Mutating a nanobody against a DUF1232 protein

The target is a DUF1232 domain-containing protein from a Myxococcales bacterium, or possibly one domain of it. Its site is a mostly helical surface with both hydrophobic and charged side chains.

Target sequence: MALSQHASELFDSLCKDFEPVHLIHLKDEMRAQLDNFREAANEHEMLPIDLAQELHDKLNVLFRQMGTYSPEQQRLVVGAARYFVSEQDEYPDTETILGLDDDVSVFNHVVALLGRDDLRMHY

Starting nanobody: QVQLVESGGGLVQAGGSLRLSCAASGFTIEGSSAWWYRQAPGKEREWVAAIYGDEGWLWYADSVKGRFTISRDNAKNTVYLQMNSLKPEDTAVYYCNVNVDITPSEDEYYWGQGTQVTVSA

This is the structural model for those sequences.
Amino acid sequence: MALSQHASELFDSLCKDFEPVHLIHLKDEMRAQLDNFREAANEHEMLPIDLAQELHDKLNVLFRQMGTYSPEQQRLVVGAARYFVSEQDEYPDTETILGLDDDVSVFNHVVALLGRDDLRMHY
Amino acid sequence: QVQLVESGGGLVQAGGSLRLSCAASGFTIEGSSAWWYRQAPGKEREWVAAIYGDEGWLWYADSVKGRFTISRDNAKNTVYLQMNSLKPEDTAVYYCNVNVDITPSEDEYYWGQGTQVTVSA
């Protein structure tokens, strides 16, 4: 579950306060990012679209339950979602498997902190 | 057949109240997220209230906070917007929007037809 120094620093920068209305927009951005992976997978058959879909779906589970978490925990969920939609991850873009390794590691880090090991992803 | 039907709009004097309803048929609003938007003539559509996710987390635009209340009645499959202390600036067509997850990775947005609210000075 250890994050690289770069991934940890980027993730921490994304766990900032947010306006509640921005969750609506972030949900839309998560779906758009999944669509980006789907389009890239059509062009590059090696891309792990199942992993991207699982990550999106599990982030959406956390989003549907956002009201059950503390403000600090909510910032972690938002941070993981922002990491997923970010073009600033350690190995950017939809064309490499390594681009999702960081995203999955960040997600697993967050669900561990939330006590949601039922959502942990294998990568 | 999927449908959202809005009602409750009308003409009211400043300081008055209205309750808007958004009745859903063909899908269940339980667990869905719902928004009320409004659009005044010549202006862009803006959101005013939302009820989000499984727990019904509530959100309001600053311009309506303390005056408007959104609610979701799962038994009646209906979303409401209670509008109190109405001002002429609240004059607009009000739209209901519901986001429903069809599968974990697919969602749909459904829109109502809109209902006119006119607040006279």

All structures here are computed, and each change in binding is a prediction rather than a measurement. Numbering runs sequentially along each chain, not by an antibody scheme. Mutated residues belong to the binder, whose binding loops are CDR1 to CDR3, and the residues they touch belong to the target.

1. In CDR2, Tyr52 rests against the target's Leu23 and Phe63, and Glu55 against Thr68. With Tyr52Phe and Glu55His, how would the binder fare against the starting design? Likely better, and both are kept. Phe52 adds Ile24 to its contacts, while His55 stays on Thr68. Shedding a hydroxyl plausibly suits these hydrophobic neighbours, though this mutant cannot separate the two mutations.

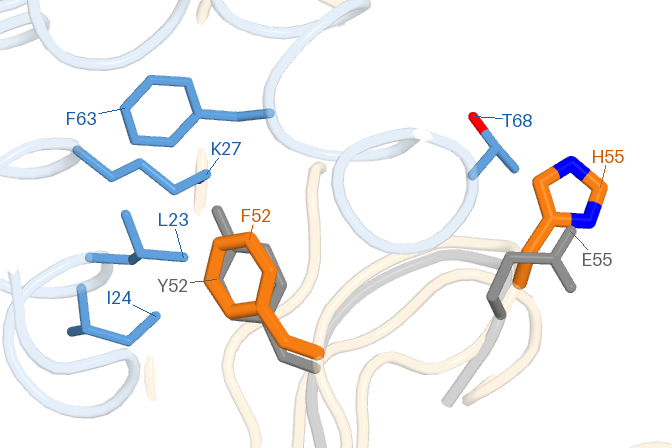
Tyr52Phe and Glu55His by the target's Leu23, Ile24, Phe63 and Thr68, with old side chains gray, new ones orange and target residues blue. Throughout, dashed lines are the polar contacts of just the one model drawn; the text follows the consensus of the predictions, so the two can differ.

2. Asp101 in CDR3 forms salt bridges with Lys27 and Arg64 and a hydrogen bond with Asn60. What does Asp101Glu do to predicted affinity? It lowers it sharply, and no reliable complex emerges. The charge is unchanged, so the longer side chain probably misplaces the carboxylate among its partners.

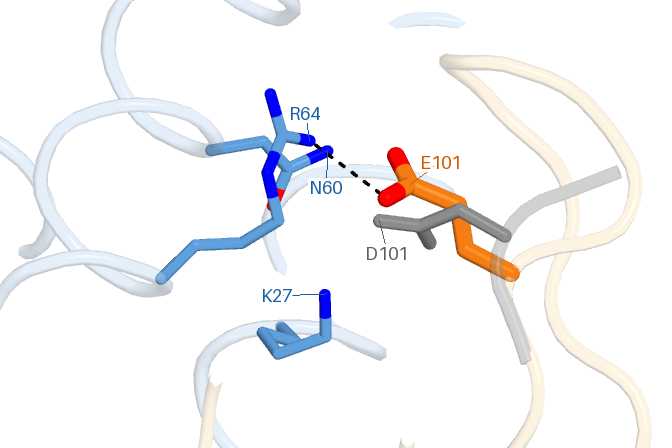
Asp101Glu with the target's Lys27, Asn60 and Arg64.

3. Gly31 in CDR1 grazes Arg64, while Tyr109 in CDR3 touches Ile24 and hydrogen-bonds to Asp28. Is Gly31Leu with Tyr109Val a gain, a loss or neutral? A large predicted loss, with no dependable placement on the target. Leucine may crowd the loop, and valine cannot make the hydrogen bond, but either could be responsible.

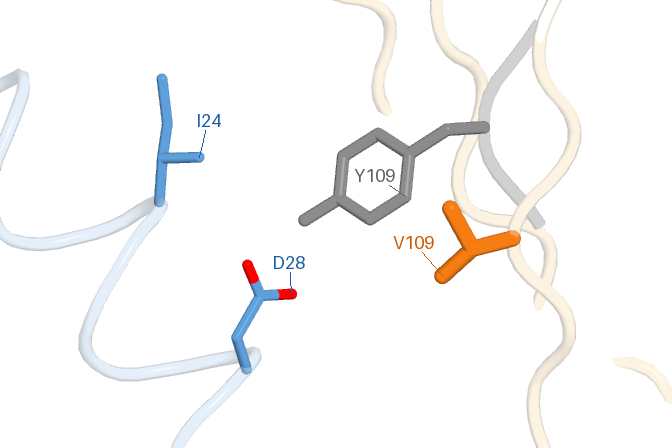
Tyr109Val with the target's Ile24 and Asp28.

4. Trp35 in CDR1 leans on Ile24, and Ser105 in CDR3 hydrogen-bonds to Asp57 and, through its backbone, to Arg31. Do Trp35Tyr and Ser105Glu improve, impair or maintain binding? They likely impair it severely, leaving the binder's position uncertain. A hydroxyl beside Ile24 or an acid beside Asp57 could each be costly.

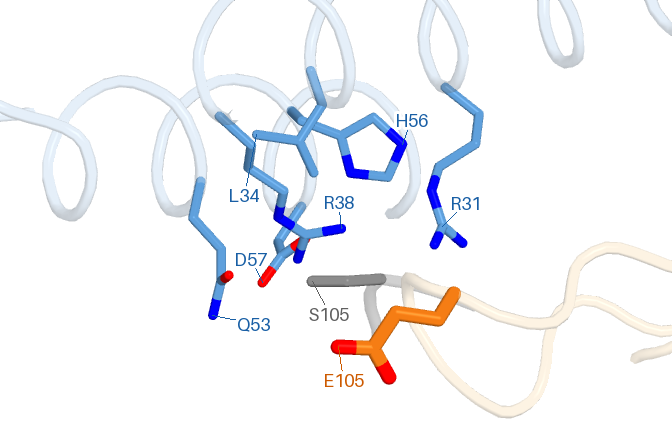
Ser105Glu laid onto the earlier design's pose, with the target's Arg31, Gln53 and Asp57.

5. Does binding get better or worse with Trp35Phe alone, at that same contact with Ile24? Better, most likely, and the mutation is kept. Phe35 still meets Ile24, so no new contact explains the gain. A smaller, wholly nonpolar ring may simply fit more comfortably.

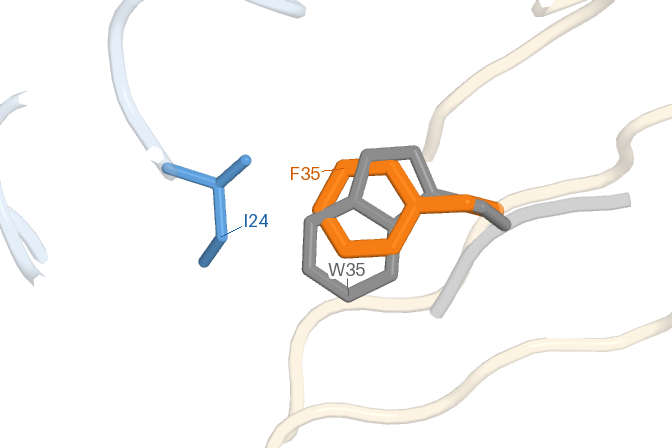
Trp35Phe with the target's Ile24.

6. Ser105 hydrogen-bonds to Asp57. How would a Ser105Arg mutant compare with the best design so far? Likely far worse, and it yields no trustworthy complex. Arginine could in principle pair with Asp57, but this design may not accommodate its bulk or its charge near the target's Arg38.

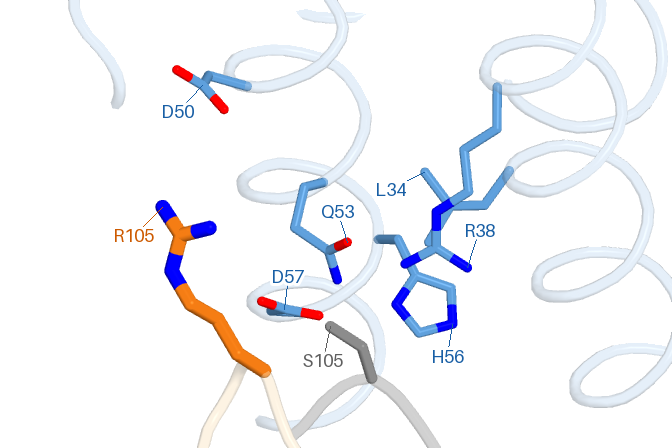
Ser105Arg with the target's Arg38, Gln53 and Asp57.

7. His55 lies against Thr68, and Tyr109 against Ile24 and Asp28. What do His55Ser and Tyr109Asp do to affinity? They are predicted to lower it greatly. Ser55 hydrogen-bonds to the backbone of Gly67 instead, Asp109 finds no lasting partner, and the binder's Asn99 leaves Ile24. Lost packing and an acid near Asp28 may both contribute.

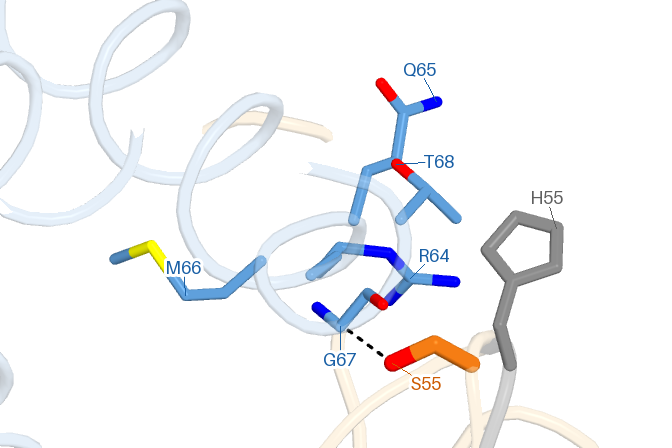
His55Ser with the target's Gly67 and Thr68.

8. Trp57 in CDR2 spreads across Phe18, Leu23, Met66, Gly67 and Gln74. Is Trp57Gln a gain, a loss or neutral? A predicted gain, and it is carried forward. Gln57 retains Gly67 and hydrogen-bonds to Gln74, while the binder's Phe35 gains Pro20 and Val21 and its Phe52 regains Ile24. Removing the bulky ring may let these neighbours settle closer.

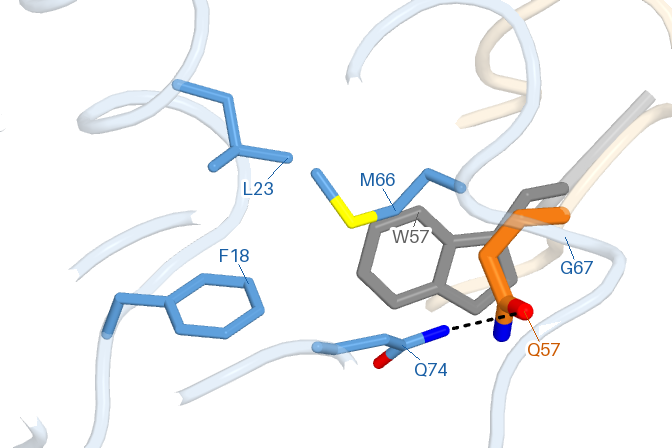
Trp57Gln with the target's Phe18, Leu23, Met66, Gly67 and Gln74.

9. With Gln57 in place, Ser105 hydrogen-bonds to Gln53 and Asp57. Does Ser105Arg now improve, impair or maintain binding? It likely impairs it. Arg105 makes a salt bridge with Asp57 but approaches the positive Arg38. The binder's Asp101 also loses Asn60, and its Tyr109 loosens on Ile24 and Asp28, costs that may outweigh the new bridge.

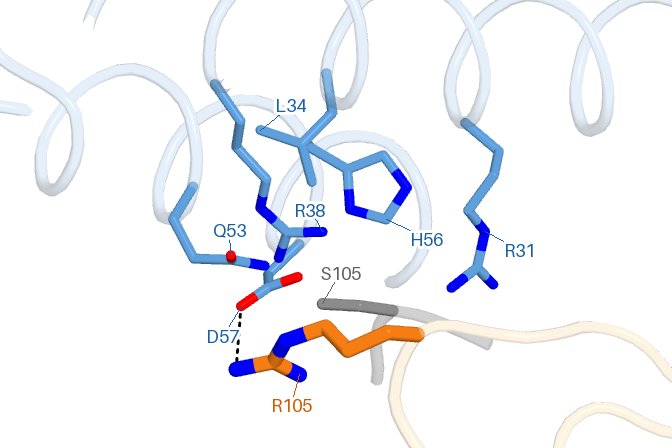
Ser105Arg with the target's Arg31, Arg38 and Asp57.

10. Phe35 covers Pro20, Val21 and Ile24, and Trp59 in CDR2 covers Phe18, Pro20 and Leu23. Is binding better or worse with Phe35Ile and Trp59Ile? Much worse, most likely, with no credible complex. Isoleucine is hydrophobic but may not replace a broad ring at one or both positions.

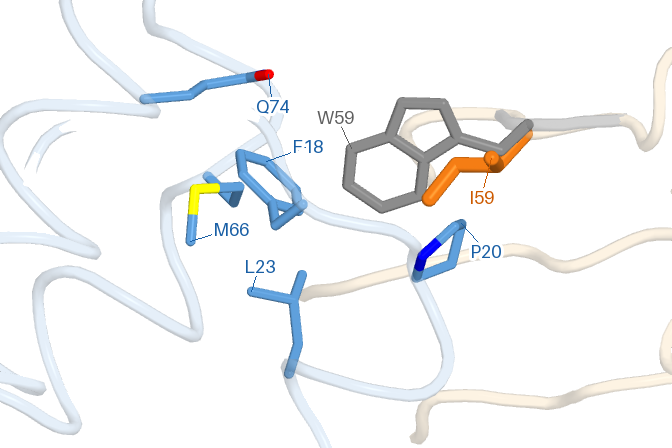
Trp59Ile laid onto the earlier design's pose, with the target's Phe18, Pro20 and Leu23.

11. Phe52 nestles among Leu23, Ile24, Phe63 and Met66. How would the reversal Phe52Tyr fare against the best design so far? Likely far worse. Tyr52 holds only Leu23 and Met66, and the binder's Phe35 loses Val21. The hydroxyl seems unwelcome in this hydrophobic spot, which suggests Phe52 contributed to the first mutant's gain.

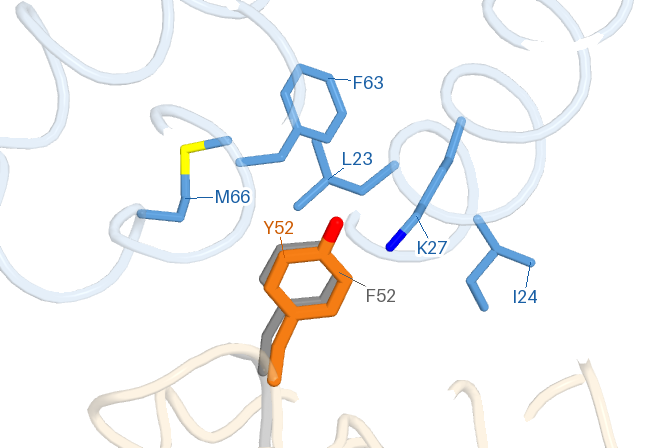
Phe52Tyr with the target's Leu23, Ile24, Phe63 and Met66.

12. Phe35 sits on Pro20, Val21 and Ile24, while Asp54 in CDR2 holds Arg64 by a salt bridge and a backbone hydrogen bond. What do Phe35Tyr and Asp54Ser do to predicted affinity? They lower it steeply, and no binding mode is convincing. Serine cannot form the salt bridge, and tyrosine brings a hydroxyl to a nonpolar patch, but their effects are not separated.

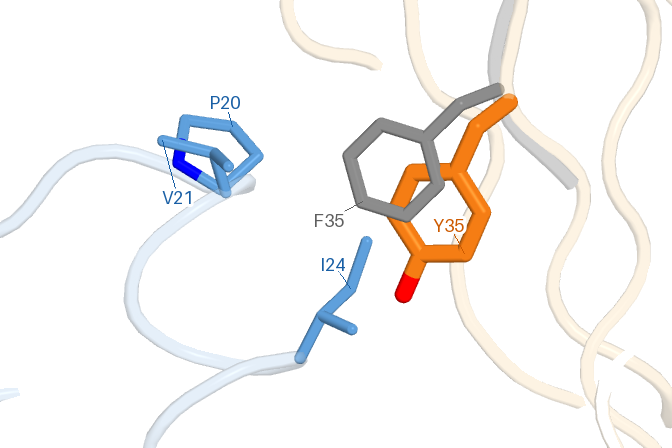
Phe35Tyr with the target's Pro20, Val21 and Ile24.

13. Pro104 in CDR3 touches Asp57, and Tyr109 both contacts and hydrogen-bonds to Ile24 and Asp28. Is Pro104Tyr with Tyr109His a gain, a loss or neutral? About neutral in the prediction, and neither is kept. Tyr104 only brushes His56, His109 preserves the bond to Asp28, and the binder's Asp101 loses Asn60 and Arg64. The contacts do not explain why these losses cost so little.

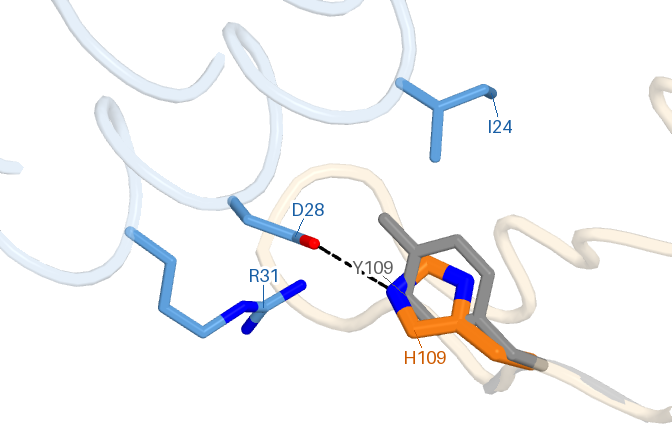
Tyr109His with the target's Ile24, Asp28 and Arg31.

14. Phe35 spans Pro20, Val21 and Ile24. Does going back with Phe35Trp improve, impair or maintain binding? It likely impairs it. Trp35 reaches only Ile24, which the binder's Phe52 now loses. As the fifth mutant suggests, the larger ring seems to fit less well.

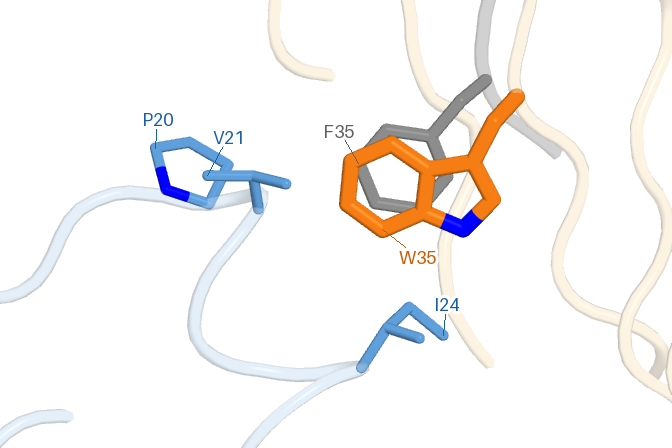
Phe35Trp with the target's Pro20, Val21 and Ile24.

15. Does binding get better or worse when Phe35Glu replaces the ring on that same patch? Far worse, most likely. Glu35 touches only Ile24, and contacts slip elsewhere, including the bond from the binder's Gln57 to Gln74. Burying a charge against nonpolar residues is probably expensive.

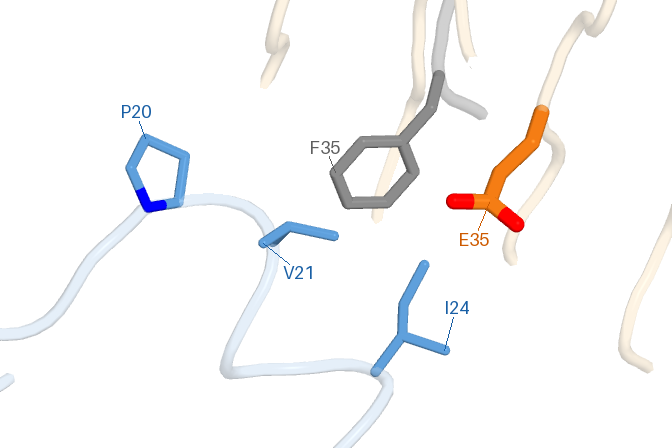
Phe35Glu with the target's Pro20, Val21 and Ile24.

16. Phe35 rests on its patch, and Tyr109 on Ile24 and Asp28. How would Phe35Trp with Tyr109Asp compare with the best design so far? Likely worse. Trp35 keeps Pro20, Val21 and Ile24 this time, but the binder's Phe52 again loses Ile24, and Asp109 sits near the like-charged Asp28. Phe35Trp alone gives a similar result, so any extra cost from the acid is unclear.

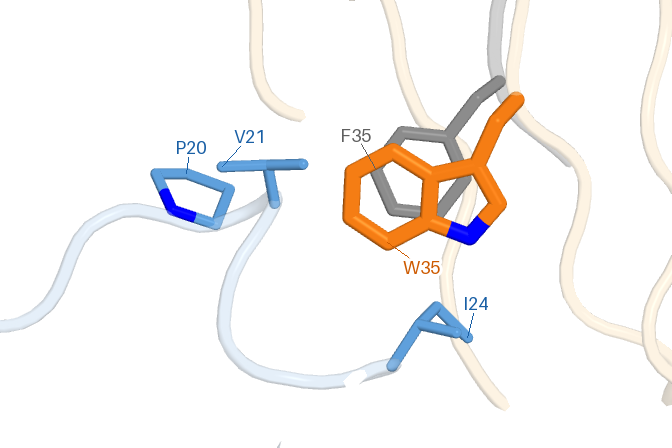
Phe35Trp, from the double mutant, with the target's Pro20, Val21 and Ile24.

17. Ser105 hydrogen-bonds to Gln53 and Asp57, and Tyr109 to Ile24 and Asp28. What do Ser105Arg and Tyr109Arg together do to affinity? They are predicted to raise it, and both are kept. Arg105 forms a salt bridge with Asp57 and lies along Leu34, Gln53 and His56, while Arg109 forms one with Asp28, despite the target's nearby Arg38 and Arg31. Ser105Arg alone is unfavorable, so Arg109 may supply the gain or help the loop seat Arg105; Tyr109Arg is never tried alone.

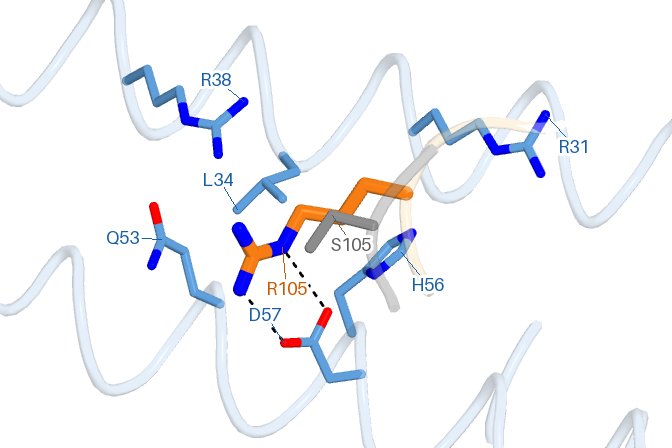
Ser105Arg with the target's Arg31, Leu34, Arg38, Gln53, His56 and Asp57.

This last mutant is the best design overall, predicted to bind far better than the start, with a confidently modelled interface. It carries Trp35Phe, Tyr52Phe, Glu55His, Trp57Gln, Ser105Arg and Tyr109Arg.

Final nanobody: QVQLVESGGGLVQAGGSLRLSCAASGFTIEGSSAFWYRQAPGKEREWVAAIFGDHGQLWYADSVKGRFTISRDNAKNTVYLQMNSLKPEDTAVYYCNVNVDITPREDERYWGQGTQVTVSA

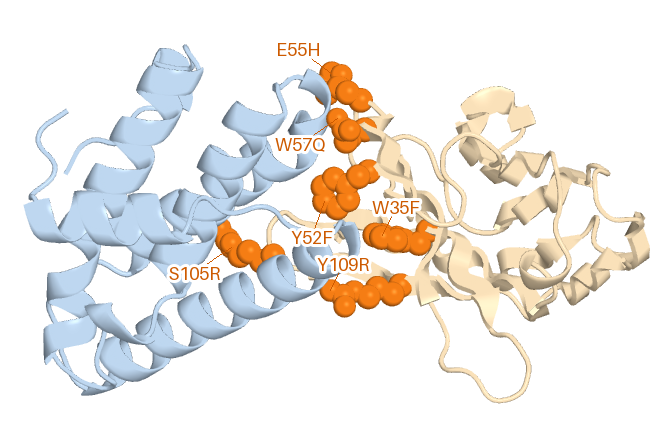
The whole final complex, target pale blue and binder pale orange, with side chains that differ from the start as orange spheres.

Against the target's hydrophobic patch of Pro20, Val21, Leu23, Ile24, Phe63 and Met66, the predictions favor phenylalanine at binder positions 35 and 52, flanked by the unchanged Trp47 and Trp59. At its edge they favor glutamine over tryptophan at 57, bonding to the target's Gln74, while the binder's His55 stays beside Thr68.

On the charged surface they favor retaining the binder's Asp54 against Arg64 and its Asp101 among Lys27, Arg31, Asn60 and Arg64. Arginines at 105 and 109, introduced together, complement the target's Asp57 and Asp28. The predictions argue against a hydroxyl at 52, tryptophan or glutamate at 35, a longer acid at 101, and arginine at 105 by itself. Tyrosine at 35 and aspartate at 109 are also suspect, though each appears only alongside another mutation.